A phenylalanine stood out from a strand in the middle of this binding site, with a tryptophan, two tyrosines and three arginines spread around it. It belonged to our target, a DUF3127 domain-containing protein from Bacteroides gallinaceum, and the binder facing it was a nanobody.

The target's sequence was: MSFEIGGKIIAVLDKRNGISASTNTPWSVQQYVIETHEQYPKKLCFDVFGEDKINQFNIQIGEELTVYFDINAREYQGRWYNSFRAWKVERTTSQPSIPAQPVIDDEKDELDILFGSSEEEPPF

The nanobody started as: EVQLVESGGGVVQPGGSLRLSCVASRITAPPKYMAWYRQTPGNQRDWLATINDFGDSLYADSVKGRFTVSRDNAKNTVYLQMNSLRPEDTALYYCRDLTGDYWGQGTLVTVSS

Backbone model:
């Protein structure tokens, strides 16, 4: 089963990190909040686990992303605690919408070519 | 106040295996991130592995491929399976709750021929 959510990153929370003294191997975990563009927007707080994934995803506040995530829940003393962990992000490189007059020039982002599929035609 | 208790340490020959356990008690919520560290005399605690509540794990290069961290959420217990042990793995091993920054008291592992 695949879970995904699209929207705008509205928060980048404090990163927890450290480094192995003997090997200089960094570790980190970080949380983010994404908000959907629906009439009644929804928010999801999700985790990225690992320095490599945090750097690879490179999530910035204000970005428009599709986040692919897993879900889990754990019980303790009759209460349930949800967790959401991202395993992939995709960026929408097409202009999100300029309904009036599109300025079609060089708005393409080179990073989408590296991470997306090669089918970028047509622009709509 | 969270209380973490490590167990499973002991004396083992090089190439041997041990399984450490860390039980969390007096918790108000299940710990999200747990980690293992070790300490030799005269040195600071050295990070070995971190595990999240999905069971994903991160490892220091010195133990990658030999150590495996795992957890049993029903028991609030985190494990460290240590294989192919070497004399340089001799240390006091600690578990840590990264969410609340709590430490256990440690369990001693001695690897000697």
């Amino acid at each position: 089963m695949s879970f995904e959510i699209g929207g705008k990153i509205i928060a980048v929370l404090d990163k927890r990190n450290g480094i192995s003294a003997s090997t200089n191997t960094p570790w980190s975990v970080q949380q983010y909040v994404i908000e959907t563009h629906e009439q009644y927007p929804k928010k999801l707080c999700f985790d990225v686990f690992g320095e490599d994934k945090i750097n690879q995803f490179n999530i910035q506040i204000g970005e428009e992303l599709t986040v692919y995530f897993d879900i889990n829940a754990r019980e303790y003393q009759g209460r349930w605690y949800n967790s959401f962990r991202a395993w992939k992000v995709e960026r929408t490189t097409s202009q999100p919408s300029i309904p009036a007059q599109p300025v079609i020039d060089d708005e393409k982002d080179e990073l989408d070519i590296l991470f997306g599929s090669s089918e970028e035609e047509p622009p709509f | 106040e969270v209380q973490l208790v490590e167990s499973g340490g002991g004396v083992v020959q090089p190439g041997g295996s041990l399984r450490l356990s860390c039980v969390a008690s007096r918790i108000t919520a299940p710990p999200k991130y747990m980690a293992w560290y070790r300490q030799t005399p005269g040195n600071q605690r050295d990070w070995l592995a971190t595990i999240n509540d999905f069971g994903d794990s991160l490892y220091a290069d010195s133990v990658k491929g030999r150590f495996t961290v795992s957890r049993d959420n029903a028991k609030n217990t985190v494990y460290l399976q240590m294989n192919s042990l070497r004399p340089e793995d001799t240390a006091l091993y600690y578990c840590r709750d990264l969410t609340g920054d709590y430490w256990g008291q440690g369990t001693l592992v001695t690897v000697s021929s």

Every structure and outcome I describe was computed, and none was checked by experiment. Residues are numbered sequentially along each chain, without an antibody scheme.

That phenylalanine was the target's Phe49, and the binder's CDR2 gathered around it and Arg85. CDR1 lay against the target's Arg74, Tyr76 and Tyr81, while CDR3 reached its Trp27 and Arg16. Each design was made from the best one so far, which I call the parent.

The first design changed the binder's aspartate 56 to phenylalanine and leucine 58 to asparagine, both in CDR2. Each had rested on the target's Phe49; the aspartate also formed a salt bridge with Arg85, and the leucine touched Gly50. The pair was predicted to be severely damaging. No reliable pose emerged, perhaps because a charge pair and a hydrophobic contact were given up together.

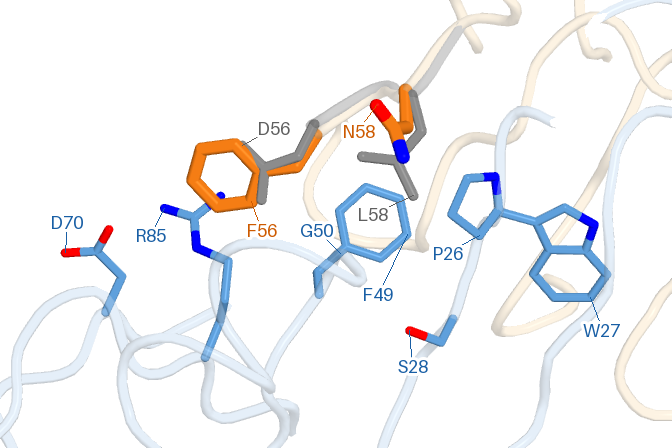
Aspartate 56 to phenylalanine and leucine 58 to asparagine on the parent's pose, with old side chains gray, new ones orange, and target residues including Phe49, Gly50 and Arg85 blue. In every panel, a dashed line is a polar contact in that particular model; the text goes by what most predictions agree on, which may be fewer bonds.

Next came threonine 28 to asparagine with aspartate 56 to tyrosine. The threonine, in CDR1, had hydrogen-bonded through its backbone to the target's Tyr81, and the aspartate had paired with Arg85. This was predicted to be highly damaging, and the binder could not be placed with confidence. Loss of the acid was the common thread, though neither design isolated it.

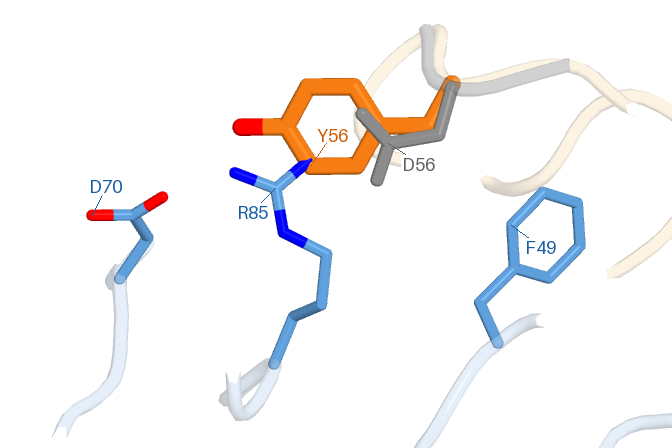
Aspartate 56 to tyrosine on the parent's pose, beside target Phe49, Asp70 and Arg85.

Another design combined proline 30 to isoleucine with aspartate 53 to tryptophan. The CDR1 proline had nestled against the target's Arg74, Tyr76 and Tyr81, while the CDR2 aspartate touched Arg74 and hydrogen-bonded to Asn72 and Ser83. The predicted damage was large. Without a dependable complex, I could only suspect that the bulkier side chains crowded that patch.

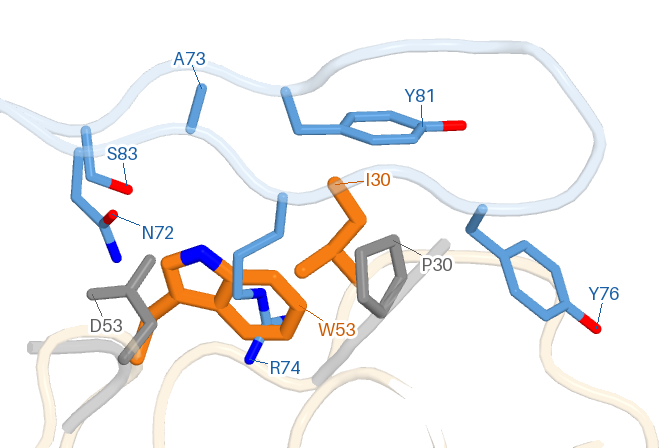
Proline 30 to isoleucine and aspartate 53 to tryptophan on the parent's pose, near target Asn72, Arg74 and Tyr76.

Then we had aspartate 56 to glutamate and threonine 99 to aspartate. The former residue had contacted the target's Phe49 and Arg85; the latter, in CDR3, had made a backbone hydrogen bond to its Arg16. Together the replacements were predicted to be advantageous, and both were carried forward. The binder's Glu56 kept the packing and the salt bridge, and its Asp99 formed a new salt bridge with target Arg16. Giving each of these arginines an acidic partner probably helped, although the credit could not be divided.

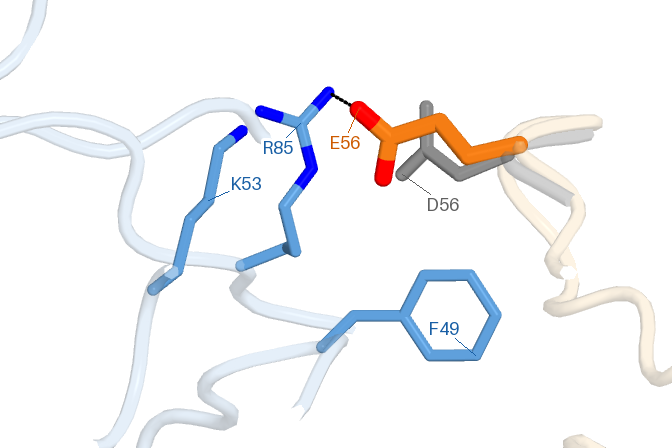
Aspartate 56 to glutamate, with target Phe49, Lys53 and Arg85.

On this parent, proline 30 to phenylalanine was paired with asparagine 52 to glutamine. The proline had lain against the target's Arg74 and two tyrosines, and the asparagine, in CDR2, against Phe49. The combination was predicted to be very damaging and gave no trustworthy arrangement. Both side chains grew, possibly beyond the room available.

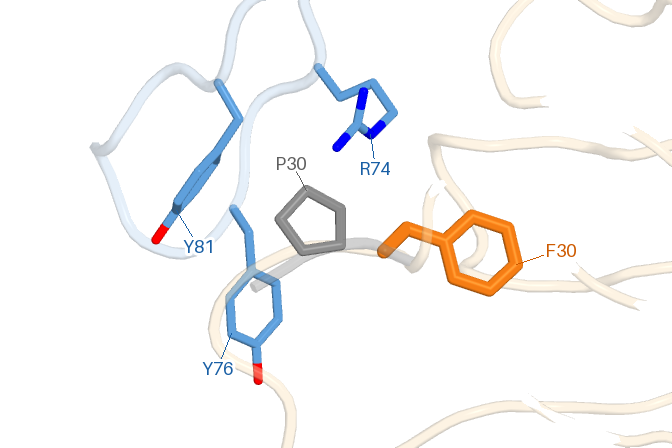
Proline 30 to phenylalanine on the parent's pose, among target Arg74, Tyr76 and Tyr81.

Arginine 96 to histidine altered a CDR3 residue that had no persistent contact with the target. It was predicted to be advantageous, and this design became the parent. The histidine made no lasting contact either. Elsewhere, the binder's Tyr33 and Thr50 gained contacts with the target's Trp27, while some packing on target Ser20, Thr23 and Gly50 disappeared. Those shifts offered no clear explanation, but shedding a positive charge may have suited an arginine-rich site.

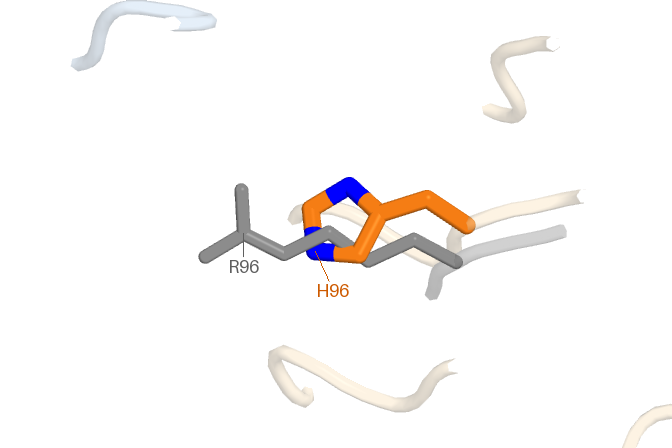
Arginine 96 to histidine, with no target residue near enough to draw.

Proline 30 to glycine removed the ring that had met the target's Arg74, Tyr76 and Tyr81. The replacement was predicted to be damaging. Glycine kept the backbone hydrogen bond to Arg74 but none of the packing, and the binder's Ile27 stopped leaning on target Tyr76. The ring probably supplied both contact surface and stiffness for the loop.

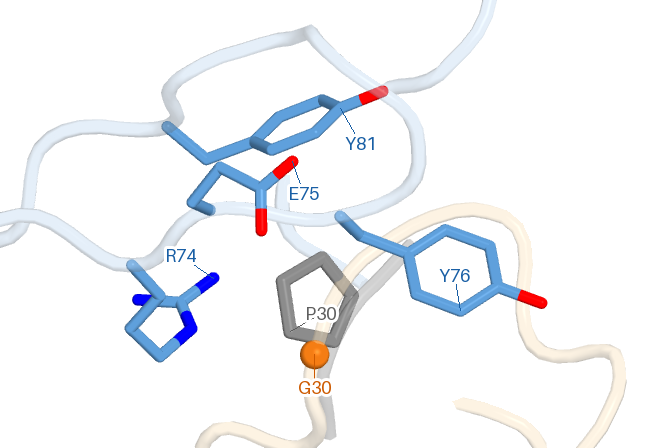
Proline 30 to glycine, with target Arg74, Tyr76 and Tyr81.

Also in CDR1, isoleucine 27 to valine came with tyrosine 33 to glutamate. The isoleucine had touched the target's Tyr76; the tyrosine had covered its Trp27, Val29 and Phe49 and hydrogen-bonded to Asp47. Severe damage was predicted, with no convincing binding mode. An acid would plausibly be uncomfortable among hydrophobic residues and beside another acid, though the valine may have contributed.

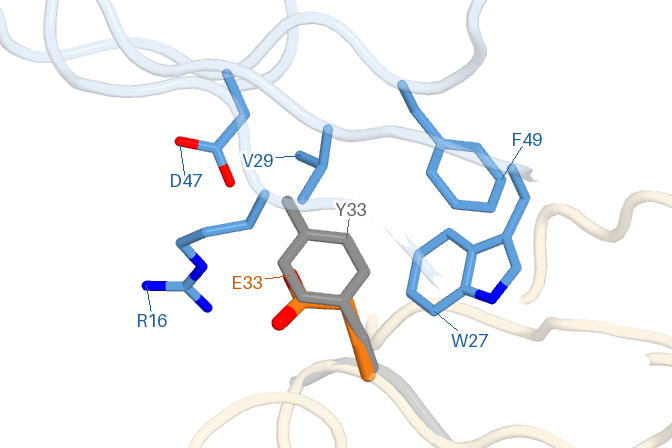
Tyrosine 33 to glutamate on the parent's pose, facing target Trp27, Val29, Asp47 and Phe49.

The next design took proline 30 to valine and serine 57 to threonine. The proline had sat in the target's Arg74 patch, whereas the CDR2 serine only grazed Phe49. These replacements were predicted to be strongly damaging. The binder's position became uncertain, and I suspected the missing ring, without being able to clear the threonine.

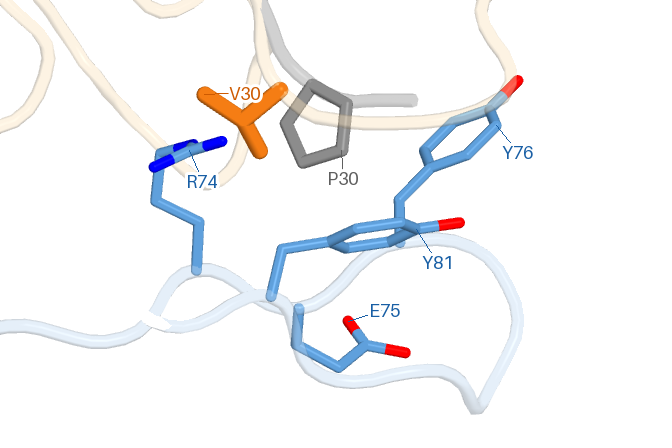
Proline 30 to valine on the parent's pose, near target Arg74, Tyr76 and Tyr81.

Asparagine 52 to phenylalanine and aspartate 53 to tryptophan changed two neighbours. The asparagine had touched the target's Phe49, and in this parent the aspartate formed a salt bridge with Arg74 besides its hydrogen bonds. The design was predicted to be heavily damaging and found no settled pose. Two large aromatics probably fitted poorly where compact polar residues had been.

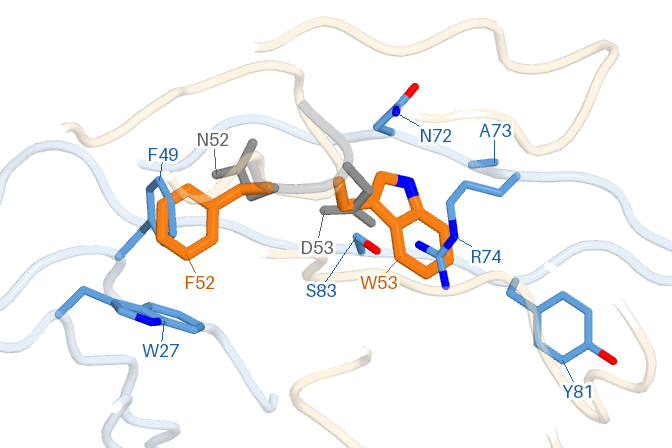
Asparagine 52 to phenylalanine and aspartate 53 to tryptophan on the parent's pose, with target Phe49, Asn72, Arg74 and Ser83.

Alanine 29 to arginine was then tried with threonine 50 to methionine. The CDR1 alanine had touched the target's Tyr81; the CDR2 threonine had met Trp27 and Phe49, hydrogen-bonding to the tryptophan. This pair was predicted to be advantageous, and both entered the parent. The arginine stayed against Tyr81, and the methionine met both rings without the hydrogen bond. Packing on target Ser20, Thr23 and Gly50 returned, while the binder's Tyr33 let go of target Trp27 and Asp47. Flexible, nonpolar methionine often suits aromatic surfaces, but either replacement could have been responsible.

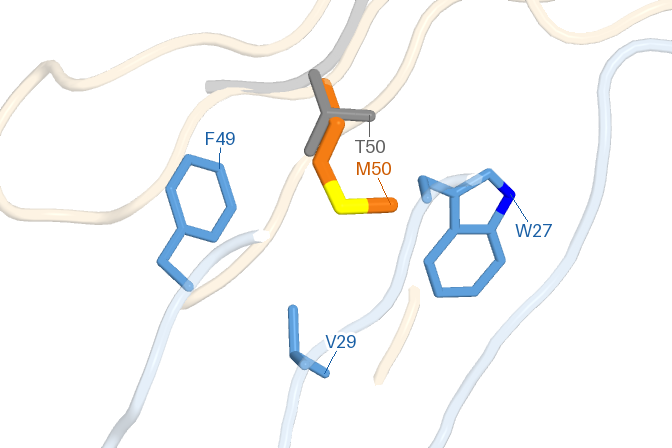
Threonine 50 to methionine, beside target Trp27, Val29 and Phe49.

Asparagine 52 to phenylalanine then appeared alone, at the position bordering the target's Phe49. It was predicted to be severely damaging, and no credible complex formed. A nearby aromatic partner apparently did not mean there was space for another ring.

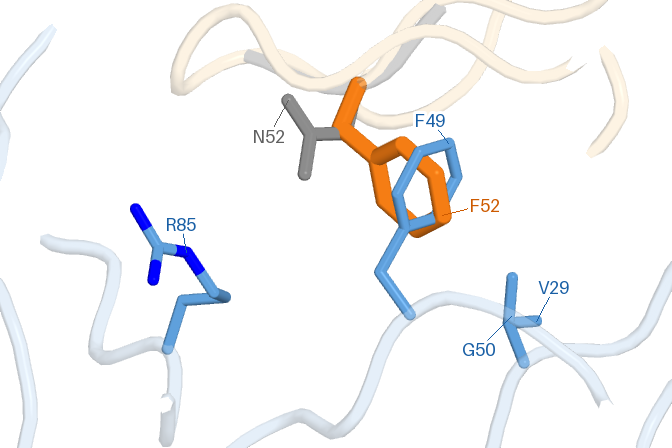
Asparagine 52 to phenylalanine on the parent's pose, near target Val29, Phe49 and Arg85.

Asparagine 52 to aspartate came next, together with leucine 98 to asparagine in CDR3. The old residues had rested on the target's Phe49 and Trp27, respectively. The predicted effect was damaging. The pose shifted: the new aspartate left Phe49 for a salt bridge with target Arg85, while the new asparagine still touched Trp27. The binder's Tyr33 and Tyr37 gained contacts, but its framework Asp46 lost hydrogen bonds to target Ser20, Ala21 and Ser22. Those losses may have outweighed the gains.

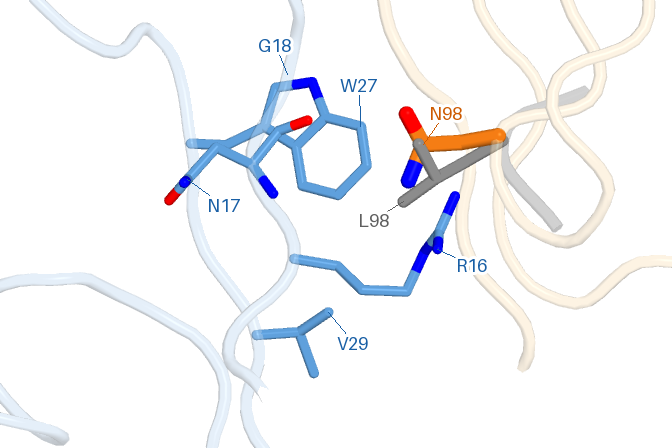
Leucine 98 to asparagine, with target Arg16, Trp27 and Val29.

Proline 30 to isoleucine, by itself, revisited the contact with the target's Arg74, Tyr76 and Tyr81. This was predicted to be damaging. Isoleucine still reached the first two, but lost Tyr81 and the backbone hydrogen bond to Arg74. Despite some gains elsewhere, hydrophobic bulk seemed a poor substitute for proline's shape.

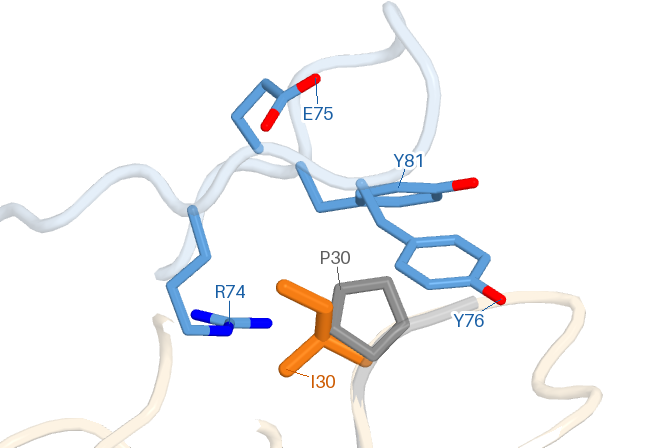
Proline 30 to isoleucine, among target Arg74, Tyr76 and Tyr81.

Asparagine 52 to isoleucine put a branched hydrocarbon where the amide had met the target's Phe49. It was predicted to be highly damaging. The isoleucine kept that contact, but the binder's framework gained contacts with target Ile19 and lost some with Ala21 and Ser22. Local packing did not explain so large a penalty; the branched shape may have disturbed how the nanobody sat.

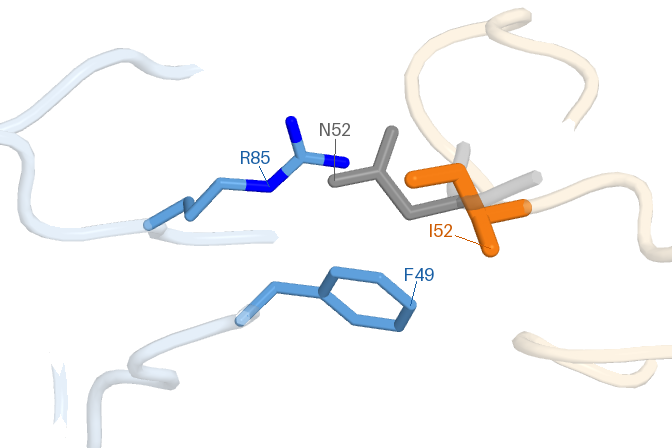
Asparagine 52 to isoleucine, beside target Phe49 and Arg85.

Glutamate 56 to leucine replaced the acid that had lain against the target's Phe49 and paired with Arg85. The predicted damage was severe, and the binder had no reliable placement. This single replacement supported the idea that the position needed its negative charge, as the earlier phenylalanine and tyrosine had suggested.

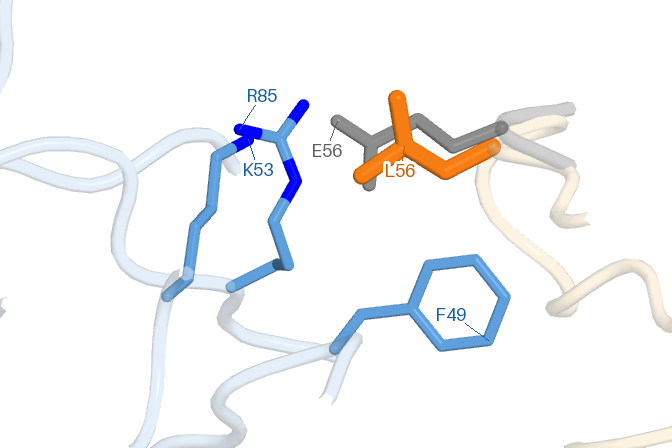
Glutamate 56 to leucine on the parent's pose, with target Phe49, Lys53 and Arg85.

Asparagine 52 to aspartate, on its own, added charge beside the target's Phe49 with little change in shape. It was predicted to be damaging. Yet the aspartate kept that contact and gained a salt bridge with target Arg85, and the binder's Tyr33 regained its hydrogen bond to target Asp47. The contacts did not account for the result. Perhaps the charge was costly to bury, or competed with the binder's Glu56 for the same arginine.

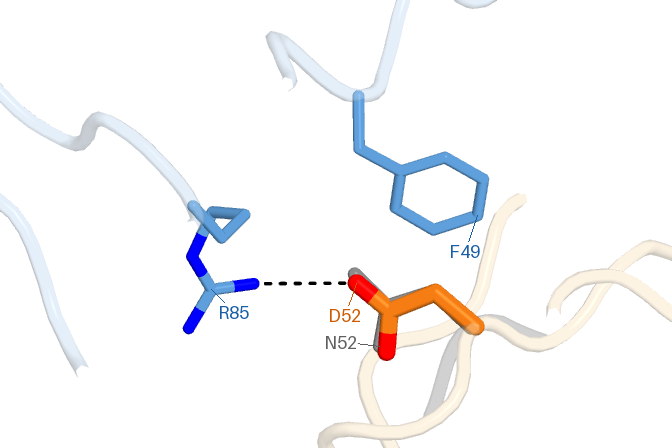
Asparagine 52 to aspartate, with target Phe49 and Arg85.

The best design therefore carried alanine 29 to arginine, threonine 50 to methionine, aspartate 56 to glutamate, arginine 96 to histidine and threonine 99 to aspartate. Together these were predicted to be highly advantageous over the start, with a confidently modelled interface.

Its sequence was: EVQLVESGGGVVQPGGSLRLSCVASRITRPPKYMAWYRQTPGNQRDWLAMINDFGESLYADSVKGRFTVSRDNAKNTVYLQMNSLRPEDTALYYCHDLDGDYWGQGTLVTVSS

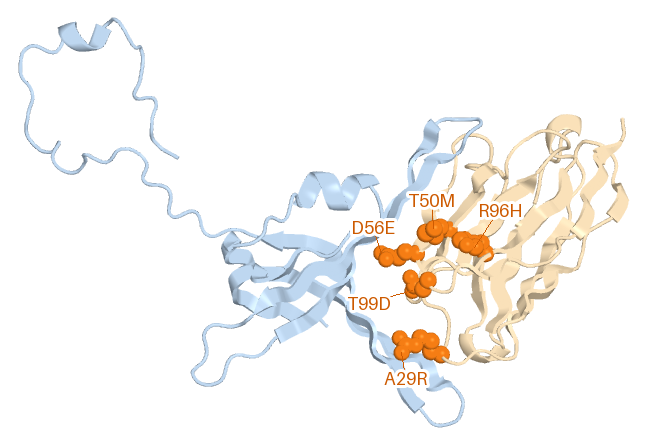
The whole final complex, with the target pale blue, the binder pale orange and side chains differing from the start as orange spheres.

So what did this target want? The predictions favored acids facing its arginines: the binder's Asp53, Glu56 and Asp99 against the target's Arg74, Arg85 and Arg16, respectively, with the clearest evidence at position 56. They favored aromatic or nonpolar cover for the target's Trp27 and Phe49, supplied by the binder's Tyr33, Trp47, Met50, Leu58 and Leu98. They also preferred a rigid proline at binder position 30, a small neutral asparagine at 52, and histidine over arginine at 96. The binder's Phe54 and Asp46 made extensive contacts but were never varied.

The predictions argued against removing the acid at 56, replacing the proline, or crowding CDR2 with more aromatic rings. Nor did they welcome acids everywhere: designs that put one at binder position 33 or 52, close to the target's Phe49, fared worse, even when a new salt bridge formed.